Side-chain replacements in a nanobody against a Micrococcales YybH family protein

The starting design was a 117-residue nanobody whose three binding loops (CDR1, CDR2 and CDR3) sat against a mostly helical patch of a YybH family protein from Micrococcales. All structures and binding outcomes described here were computed, not measured.

Target sequence: MASRQRRREIKEHTPAARALADLIGATNTHDFDMVSPLLAPDVVYHFTDETVRGRAAAREYFERTWHTVRDEEYGIEDVEWLVSSEATAVASYRFVWRGIIDGLPRSGSGRATNVFVRAAENRWLLAHEHLSPEPGAT

Starting nanobody: QVQLVESGGGLVQAGGSLRLSCAASGITFSDVVMAWYRQDPGKQRALVARITFDGGTKYDDSVKGRFTISRDNAKNTVHLQMNSLKPEDTAVYYCNALYLSTFEEYWGQGTQVTVSS

Here is the predicted structure of the unmutated complex.
């Protein structure tokens, strides 16, 4: 696993690491207008319960999730950059979340793979996210 | 160090126009969400308009169709064009910059807008 020091260094030094950090921050605003500019127009999400394609379907999924999981806090741990090139970057990490569902505290975690691509004006956009449950639990 | 400097406020008659400007330094302007907030005495600052890195905008319902937010990343400036001003628009207006990755916010000193009837 990548150390906390390596994760911090990668996060601070590459455009893709910045894009991932911005995406997590935007997700925690619970405002899809903050998330949308960080996604490729043709983004593909394989969530654990649903596949969505494009920004419009992603909006519907995120807004439904934020409605269901009140005060959601989403975070990432153990980020590894599997690919880091001029045009493409691939990260693997553990995601964690907590929030309130039906008035009760809830939390969860799982594994994620993100594919980022470099677009016009050196902006890095999420092209794909694949989530899977924690091994042996869920 | 970060500085946000507002200008363009003042006194104007109802129905008139003002253009607010905010010059930013000490930030990576392309990495921030820019906004204008207003503050009434004794109240929290309220969002008036917001513009994301790619130019997407959002407005408070009370100003839609009258106000326009824009940004010029080459000049590190954000503007608020305020048309068809009403006495209810009287407030101190603040420029705001937000880094999403850290939630660091920066504020200008504010500029007074006063709309007389």
């Amino acid at each position: 696993m990548a150390s906390r020091q390596r994760r911090r260094e990668i996060k601070e030094h590459t455009p893709a690491a910045r894009a991932l950090a911005d995406l997590i921050g935007a997700t925690n605003t619970h405002d899809f207008d903050m998330v949308s500019p960080l996604l490729a127009p043709d983004v593909v999400y394989h969530f654990t319960d649903e596949t969505v394609r494009g920004r419009a379907a992603a909006r519907e999924y995120f807004e439904r999730t934020w409605h269901t999981v009140r005060d959601e806090e989403y975070g990432i741990e153990d980020v590894e950059w599997l690919v880091s090139s001029e045009a493409t970057a691939v990260a693997s990490y553990r995601f964690v979340w907590r929030g309130i569902i039906d008035g009760l505290p809830r939390s969860g975690s799982g594994r994620a793979t993100n594919v980022f691509v470099r677009a016009a004006e050196n902006r890095w956009l999420l092209a794909h996210e694949h989530l899977s449950p924690e091994p042996g639990a869920t | 160090q970060v500085q946000l400097v507002e200008s363009g406020g003042g006194l104007v008659q109802a129905g008139g126009s003002l253009r607010l400007s905010c010059a930013a330094s000490g930030i990576t302007f392309s990495d921030v969400v820019m906004a204008w907030y207003r503050q009434d005495p004794g109240k929290q600052r309220a969002l008036v308009a917001r513009i994301t890195f790619d130019g997407g905008t959002k407005y408070d319902d009370s100003v839609k169709g009258r106000f326009t937010i824009s940004r010029d990343n080459a000049k590190n400036t954000v503007h608020l064009q305020m048309n068809s001003l009403k006495p209810e628009d009287t407030a101190v207006y603040y420029c705001n910059a937000l880094y999403l990755s850290t939630f660091e916010e920066y504020w200008g000193q504010g500029t007074q807008v006063t709309v007389s009837s």

Numbering is sequential along each chain and follows no antibody scheme. In CDR1, binder D31 formed a salt bridge with target R18, and V33 rested on target M34. In CDR2, R50 and K58 paired with target D31, R50 also met target M34, F53 lay against target L38 and R123, and D54 touched target P37. In CDR3, L100 contacted target A26, S101 met target A21 and D22, and F103 covered target G25, N28 and T29.

S101T probably left the binder holding the target much less tightly, according to the prediction. The serine had made a backbone hydrogen bond to target D22, whereas the threonine design could not be placed reliably. A branched side chain may have been too crowded so close to the helix.

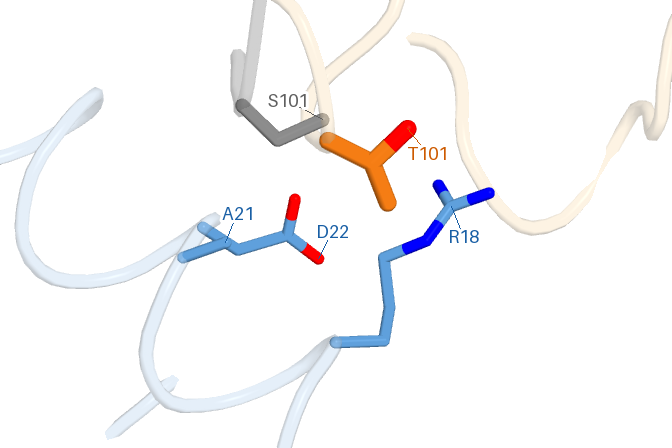
S101T, laid onto the earlier design's pose, with the old side chain in gray, the new one in orange and target R18, A21 and D22 in blue. These views use one predicted model apiece and draw its polar contacts as dashes; only those that persist from model to model count as bonds in the text.

When L100Y was put into the starting design, predicted affinity fell sharply. Leucine had rested on the small target residue A26, and with tyrosine no dependable complex emerged. The site may have lacked room for an aromatic ring.

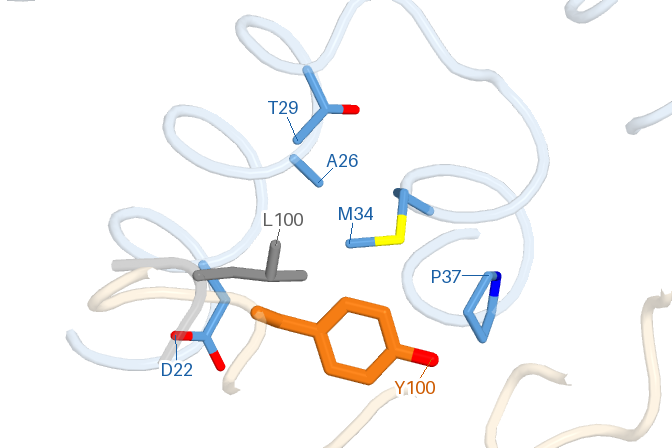
L100Y beside target D22, A26, T29, M34 and P37.

L100P+F103Q was predicted to be strongly unfavorable for binding. It replaced two hydrophobic side chains lying along the target between G25 and T29, and the binder's position became uncertain. Proline could have distorted CDR3, but its effect was not separated from that of glutamine.

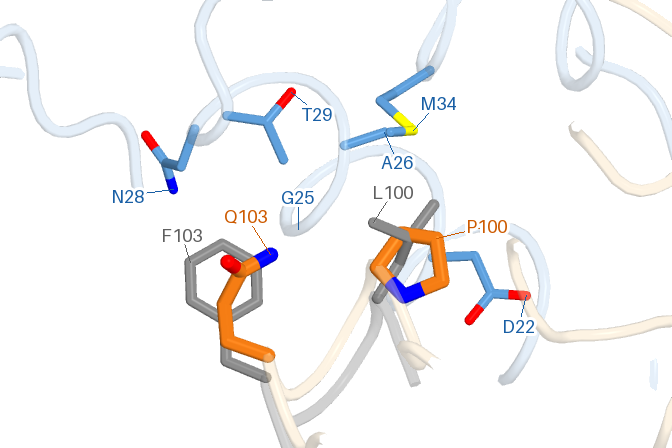
L100P+F103Q near target G25, A26, N28 and T29.

Compared with the starting design, V33L+R50E+Y99D produced far looser computed binding. No trustworthy arrangement was found. R50E put a negative charge where arginine had paired with target D31, making repulsion a plausible cause, although the valine against target M34 was enlarged at the same time.

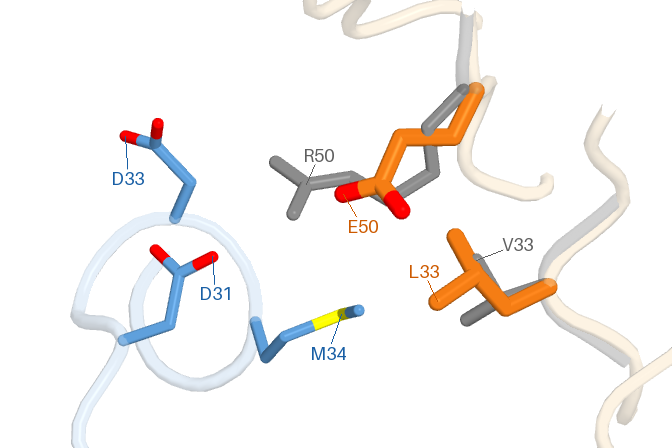
R50E and V33L, laid onto the earlier design's pose, with target D31, D33 and M34.

Y99D+S101G was expected to leave the binder gripping the target more tightly, and both replacements were carried forward. G101 kept the backbone hydrogen bond to target D22 while giving up serine's packing, perhaps letting the loop settle more easily. Y99 had made no lasting contact, and D99 lay near the like-charged target D22, normally a liability. Neither replacement could be credited alone.

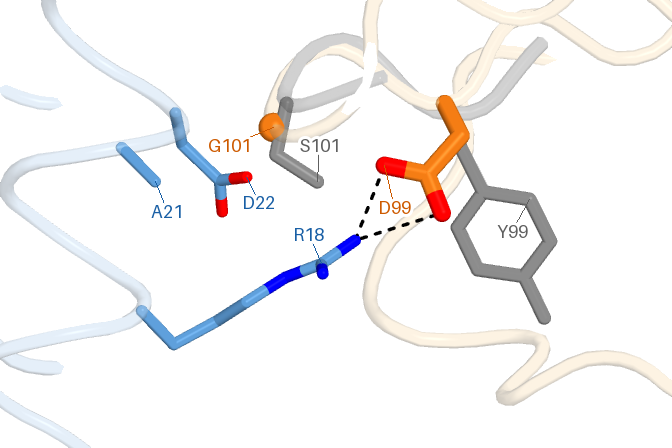
Y99D+S101G with target R18, A21 and D22.

With T52V added to the best design so far, modelled affinity fell. Threonine had only grazed target D33 and M34, whereas valine sat against target P37. This seemingly suitable nonpolar contact did not explain the loss.

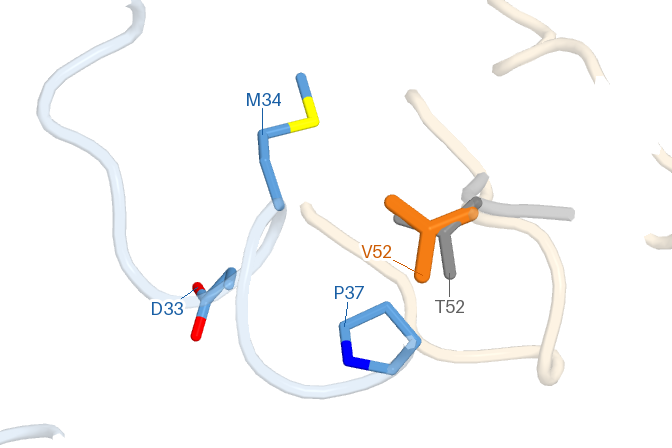
T52V beside target D33, M34 and P37.

F103V was computed to be favorable for binding and was kept. Valine gave up the ring's contacts with target G25, N28 and T29 and made no stable ones of its own. Elsewhere, binder F53 gained contact with target P37, and binder D31 stopped packing against target R18. Removing the ring may have allowed the nanobody to reseat.

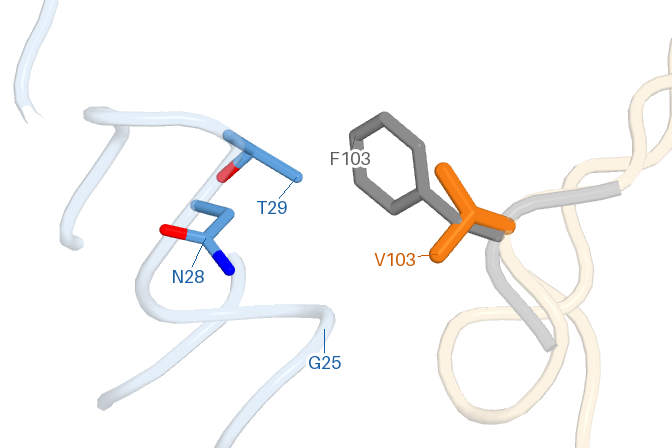
F103V with target G25, N28 and T29.

Relative to the best design so far, F29V produced tighter predicted binding and was also retained. Neither side chain touched the target consistently, so the effect was probably indirect, through the shape of CDR1. Binder D31 gained a backbone hydrogen bond to target R18 and no longer sat close to the like-charged target D22. Binder L100 reached target G25, while F53 lost target P37.

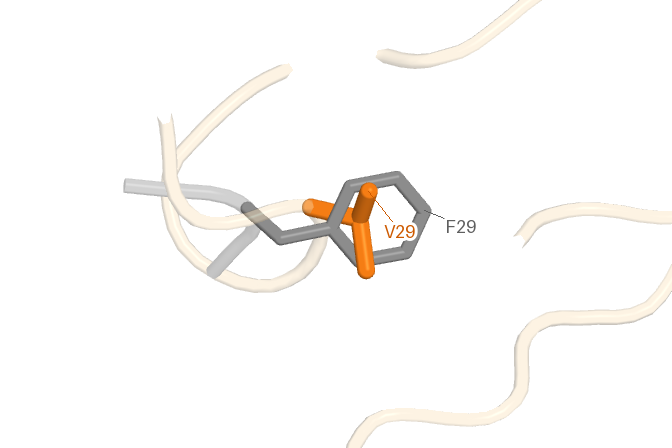
F29V, with no target residue close enough to be drawn.

T52V, tried again on this newer design, probably left modelled binding about as tight, and it was not kept. Valine again turned glancing contacts into packing against target P37. The different outcome suggested that its effect depended on the rest of the binder.

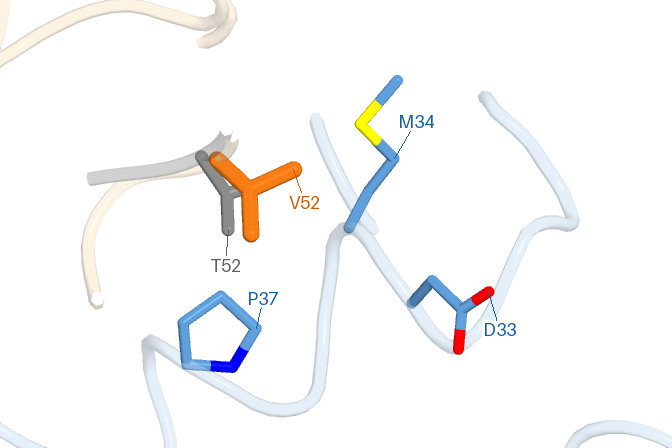
T52V in the newer design, with target D33, M34 and P37.

When F53L+L98H was introduced, predicted affinity held, and the best design so far was unchanged. L53 only brushed target L38 and R123, where the ring had packed, and H98 exchanged a marginal contact with target M34 for one with T29. Binder L100 lost target G25, with no evident net cost.

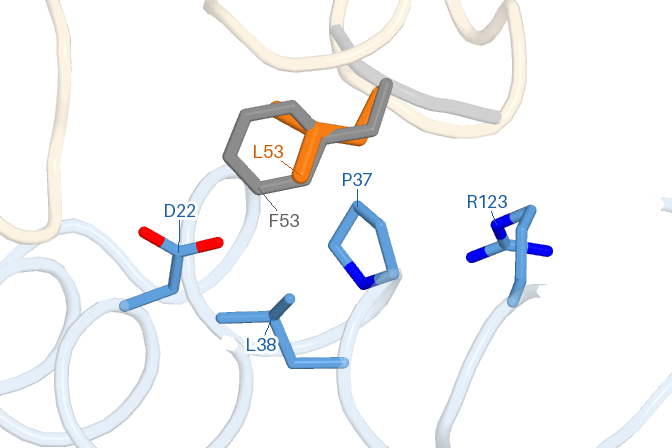
F53L among target D22, P37, L38 and R123.

F53L alone was roughly neutral for computed binding and was not adopted. Leucine made only light contact with target D22 and L38, and binder L100 again lost target G25. The ring at position 53 therefore seemed dispensable, and L98H had apparently mattered little in the preceding design.

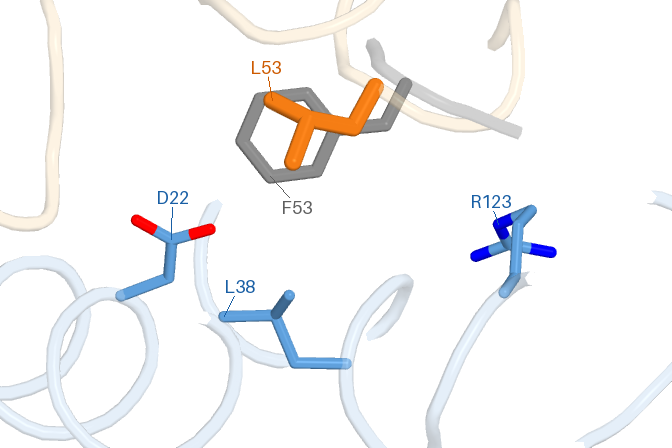
F53L with target D22, L38 and R123.

Against the best design so far, D54F produced much looser predicted binding. Aspartate had lain against target P37, but the phenylalanine design had no reliable placement. Although aromatic rings often stack well on proline, this part of CDR2 may have needed a small or negatively charged residue.

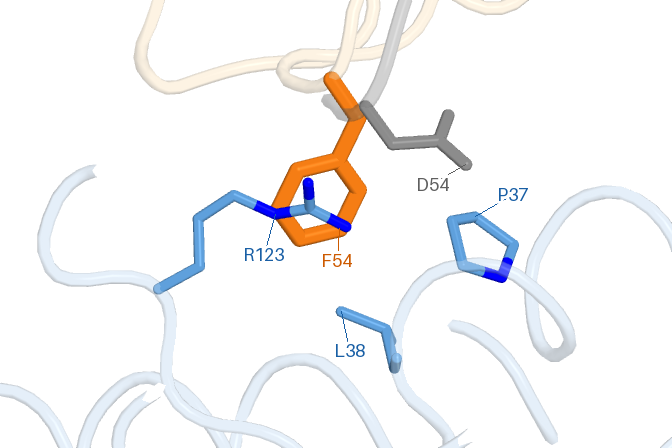
D54F near target P37, L38 and R123.

V33T+F53Y+L98F was expected to leave the binder attached far less tightly. T33 still met target M34, Y53 still met target L38 and R123, and F98 skimmed target T29. Binder L100 lost target G25, while D99 and E104 gained salt bridges with target K11 and R8, respectively. These contacts did not account for so large a loss, though placing hydroxyl groups against nonpolar surface may have contributed.

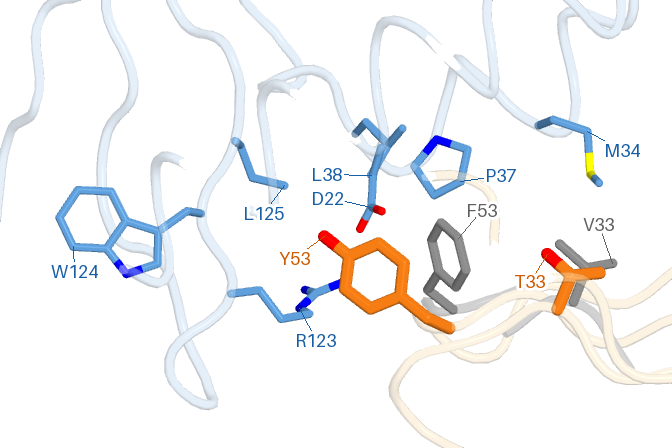
V33T and F53Y with target residues including M34, P37, L38 and R123.

On introducing L100F, computed affinity dropped steeply. Leucine had fitted against target D22, G25 and A26, whereas phenylalanine gave no credible bound arrangement. Together with L100Y, this pointed to the ring's bulk or shape as the difficulty, more than tyrosine's hydroxyl.

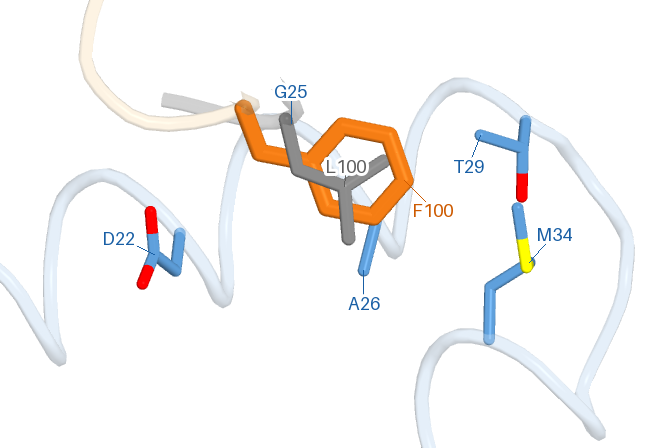
L100F beside target D22, G25, A26, T29 and M34.

V33L on its own was highly unfavorable for predicted binding. Leucine contacted target M34 as valine had, but binder L100 lost target G25. The longer side chain may have held the two surfaces apart, and it could also have contributed to the result for V33L+R50E+Y99D.

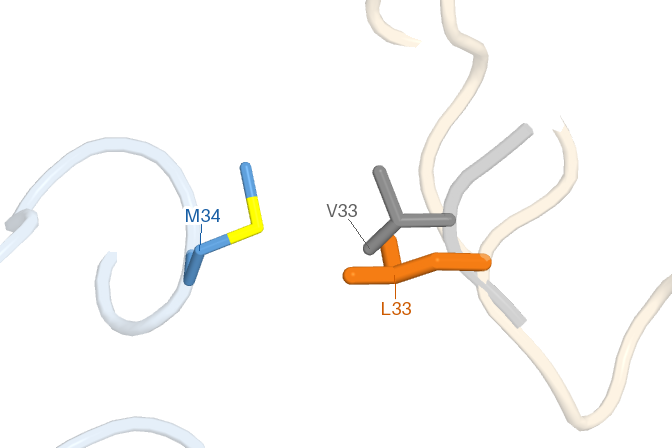
V33L next to target M34.

V29I+T52V+F53L produced tighter modelled binding than the best design so far and took its place. I29, like valine, made no steady contact, V52 settled against target P37, and L53 traded the ring's packing for light touches on target D22, P37, L38 and R123. T52V and F53L had each been neutral in this background, so the gain may have come from I29, from the two neighbors fitting together, or from all three.

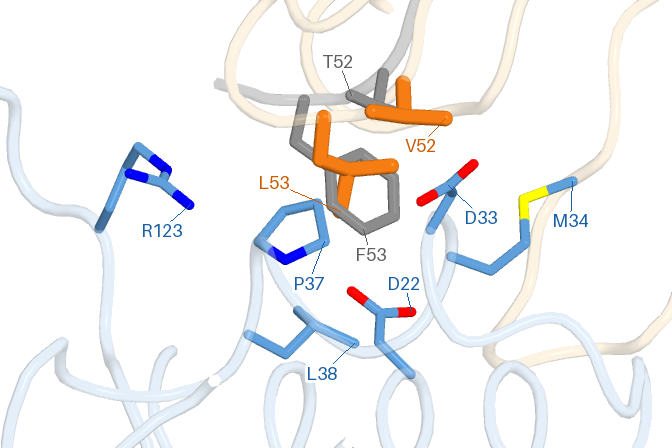
T52V and F53L with target D22, D33, M34, P37, L38 and R123.

V52I+D54Y+K58S probably left the binder much more weakly bound, by the prediction. Packing nevertheless spread: I52 added target M34, Y54 added target L38, R123 and L125, and L53 pressed on target D22 and L38. However, S58 lost lysine's faint contact with target D33, and binder R50 lost a salt bridge to that residue. Weaker charge pairing, or an aromatic ring at position 54 as before, may have outweighed the extra packing.

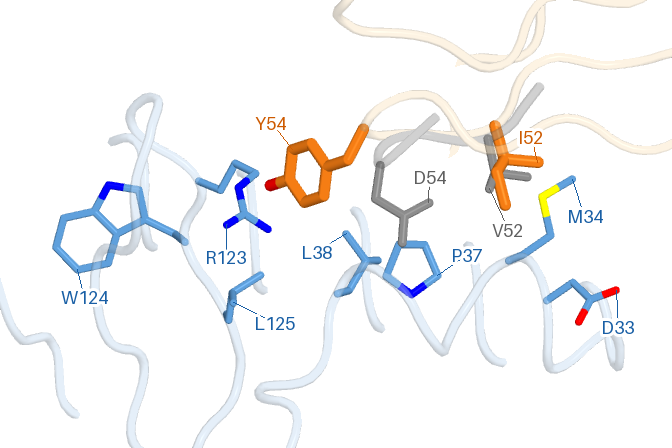
V52I and D54Y with target residues including M34, P37, L38, R123 and L125.

When D31Q+V32E+L53Y was put into the binder, predicted affinity fell a long way. Q31 kept the backbone hydrogen bond to target R18 and added hydrogen bonding and packing there, and E32 formed a salt bridge with that arginine, which valine had scarcely reached. Y53 lay more firmly than leucine on target P37 and L38 and made a backbone hydrogen bond to target R123. These apparent gains left the decline unexplained.

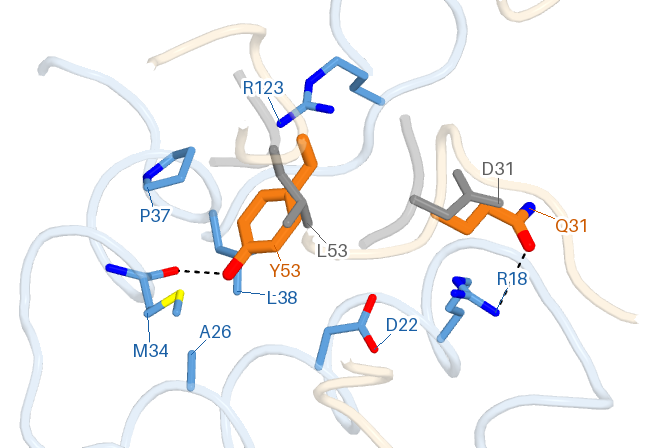
Binder D31Q and L53Y with target residues including R18, P37, L38 and R123.

The best design overall carried F29I+T52V+F53L+Y99D+S101G+F103V relative to the start. It was predicted to bind far better than the starting nanobody, and its interface was modelled with confidence.

Final nanobody: QVQLVESGGGLVQAGGSLRLSCAASGITISDVVMAWYRQDPGKQRALVARIVLDGGTKYDDSVKGRFTISRDNAKNTVHLQMNSLKPEDTAVYYCNALDLGTVEEYWGQGTQVTVSS

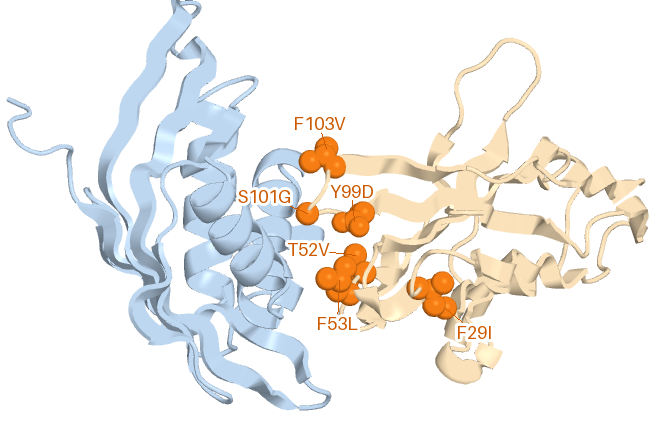
The whole final complex, with the target in pale blue, the binder in pale orange and the side chains that differ from the start as orange spheres.

Taken together, the predictions favored compact side chains against this target's helices, flanked by complementary charges. The nonpolar contacts were carried by binder V33 on target M34, L100 on target D22 and A26, and V52 and D54 on target P37, although valine at position 52 improved the design only as part of a combination. Binder R50 supplied a positive charge for target D31 and D33 and also lay on M34. Target R18 was met by a backbone hydrogen bond from binder D31 and, in the final complex, a salt bridge from D99, despite that residue's closeness to target D22. Glycine at position 101 preserved the backbone hydrogen bond to target D22, and aliphatic residues served better than phenylalanine at binder positions 29 and 103.

The predictions disfavored aromatic rings at binder positions 54 and 100, leucine at 33 and threonine at 101. Designs that removed the positive charge at 50 or 58 also fared badly, though always with other replacements present. Extra contacts were a poor guide, since several designs gained them and lost much predicted affinity. This surface appeared to reward a close fit of modest side chains over added bulk.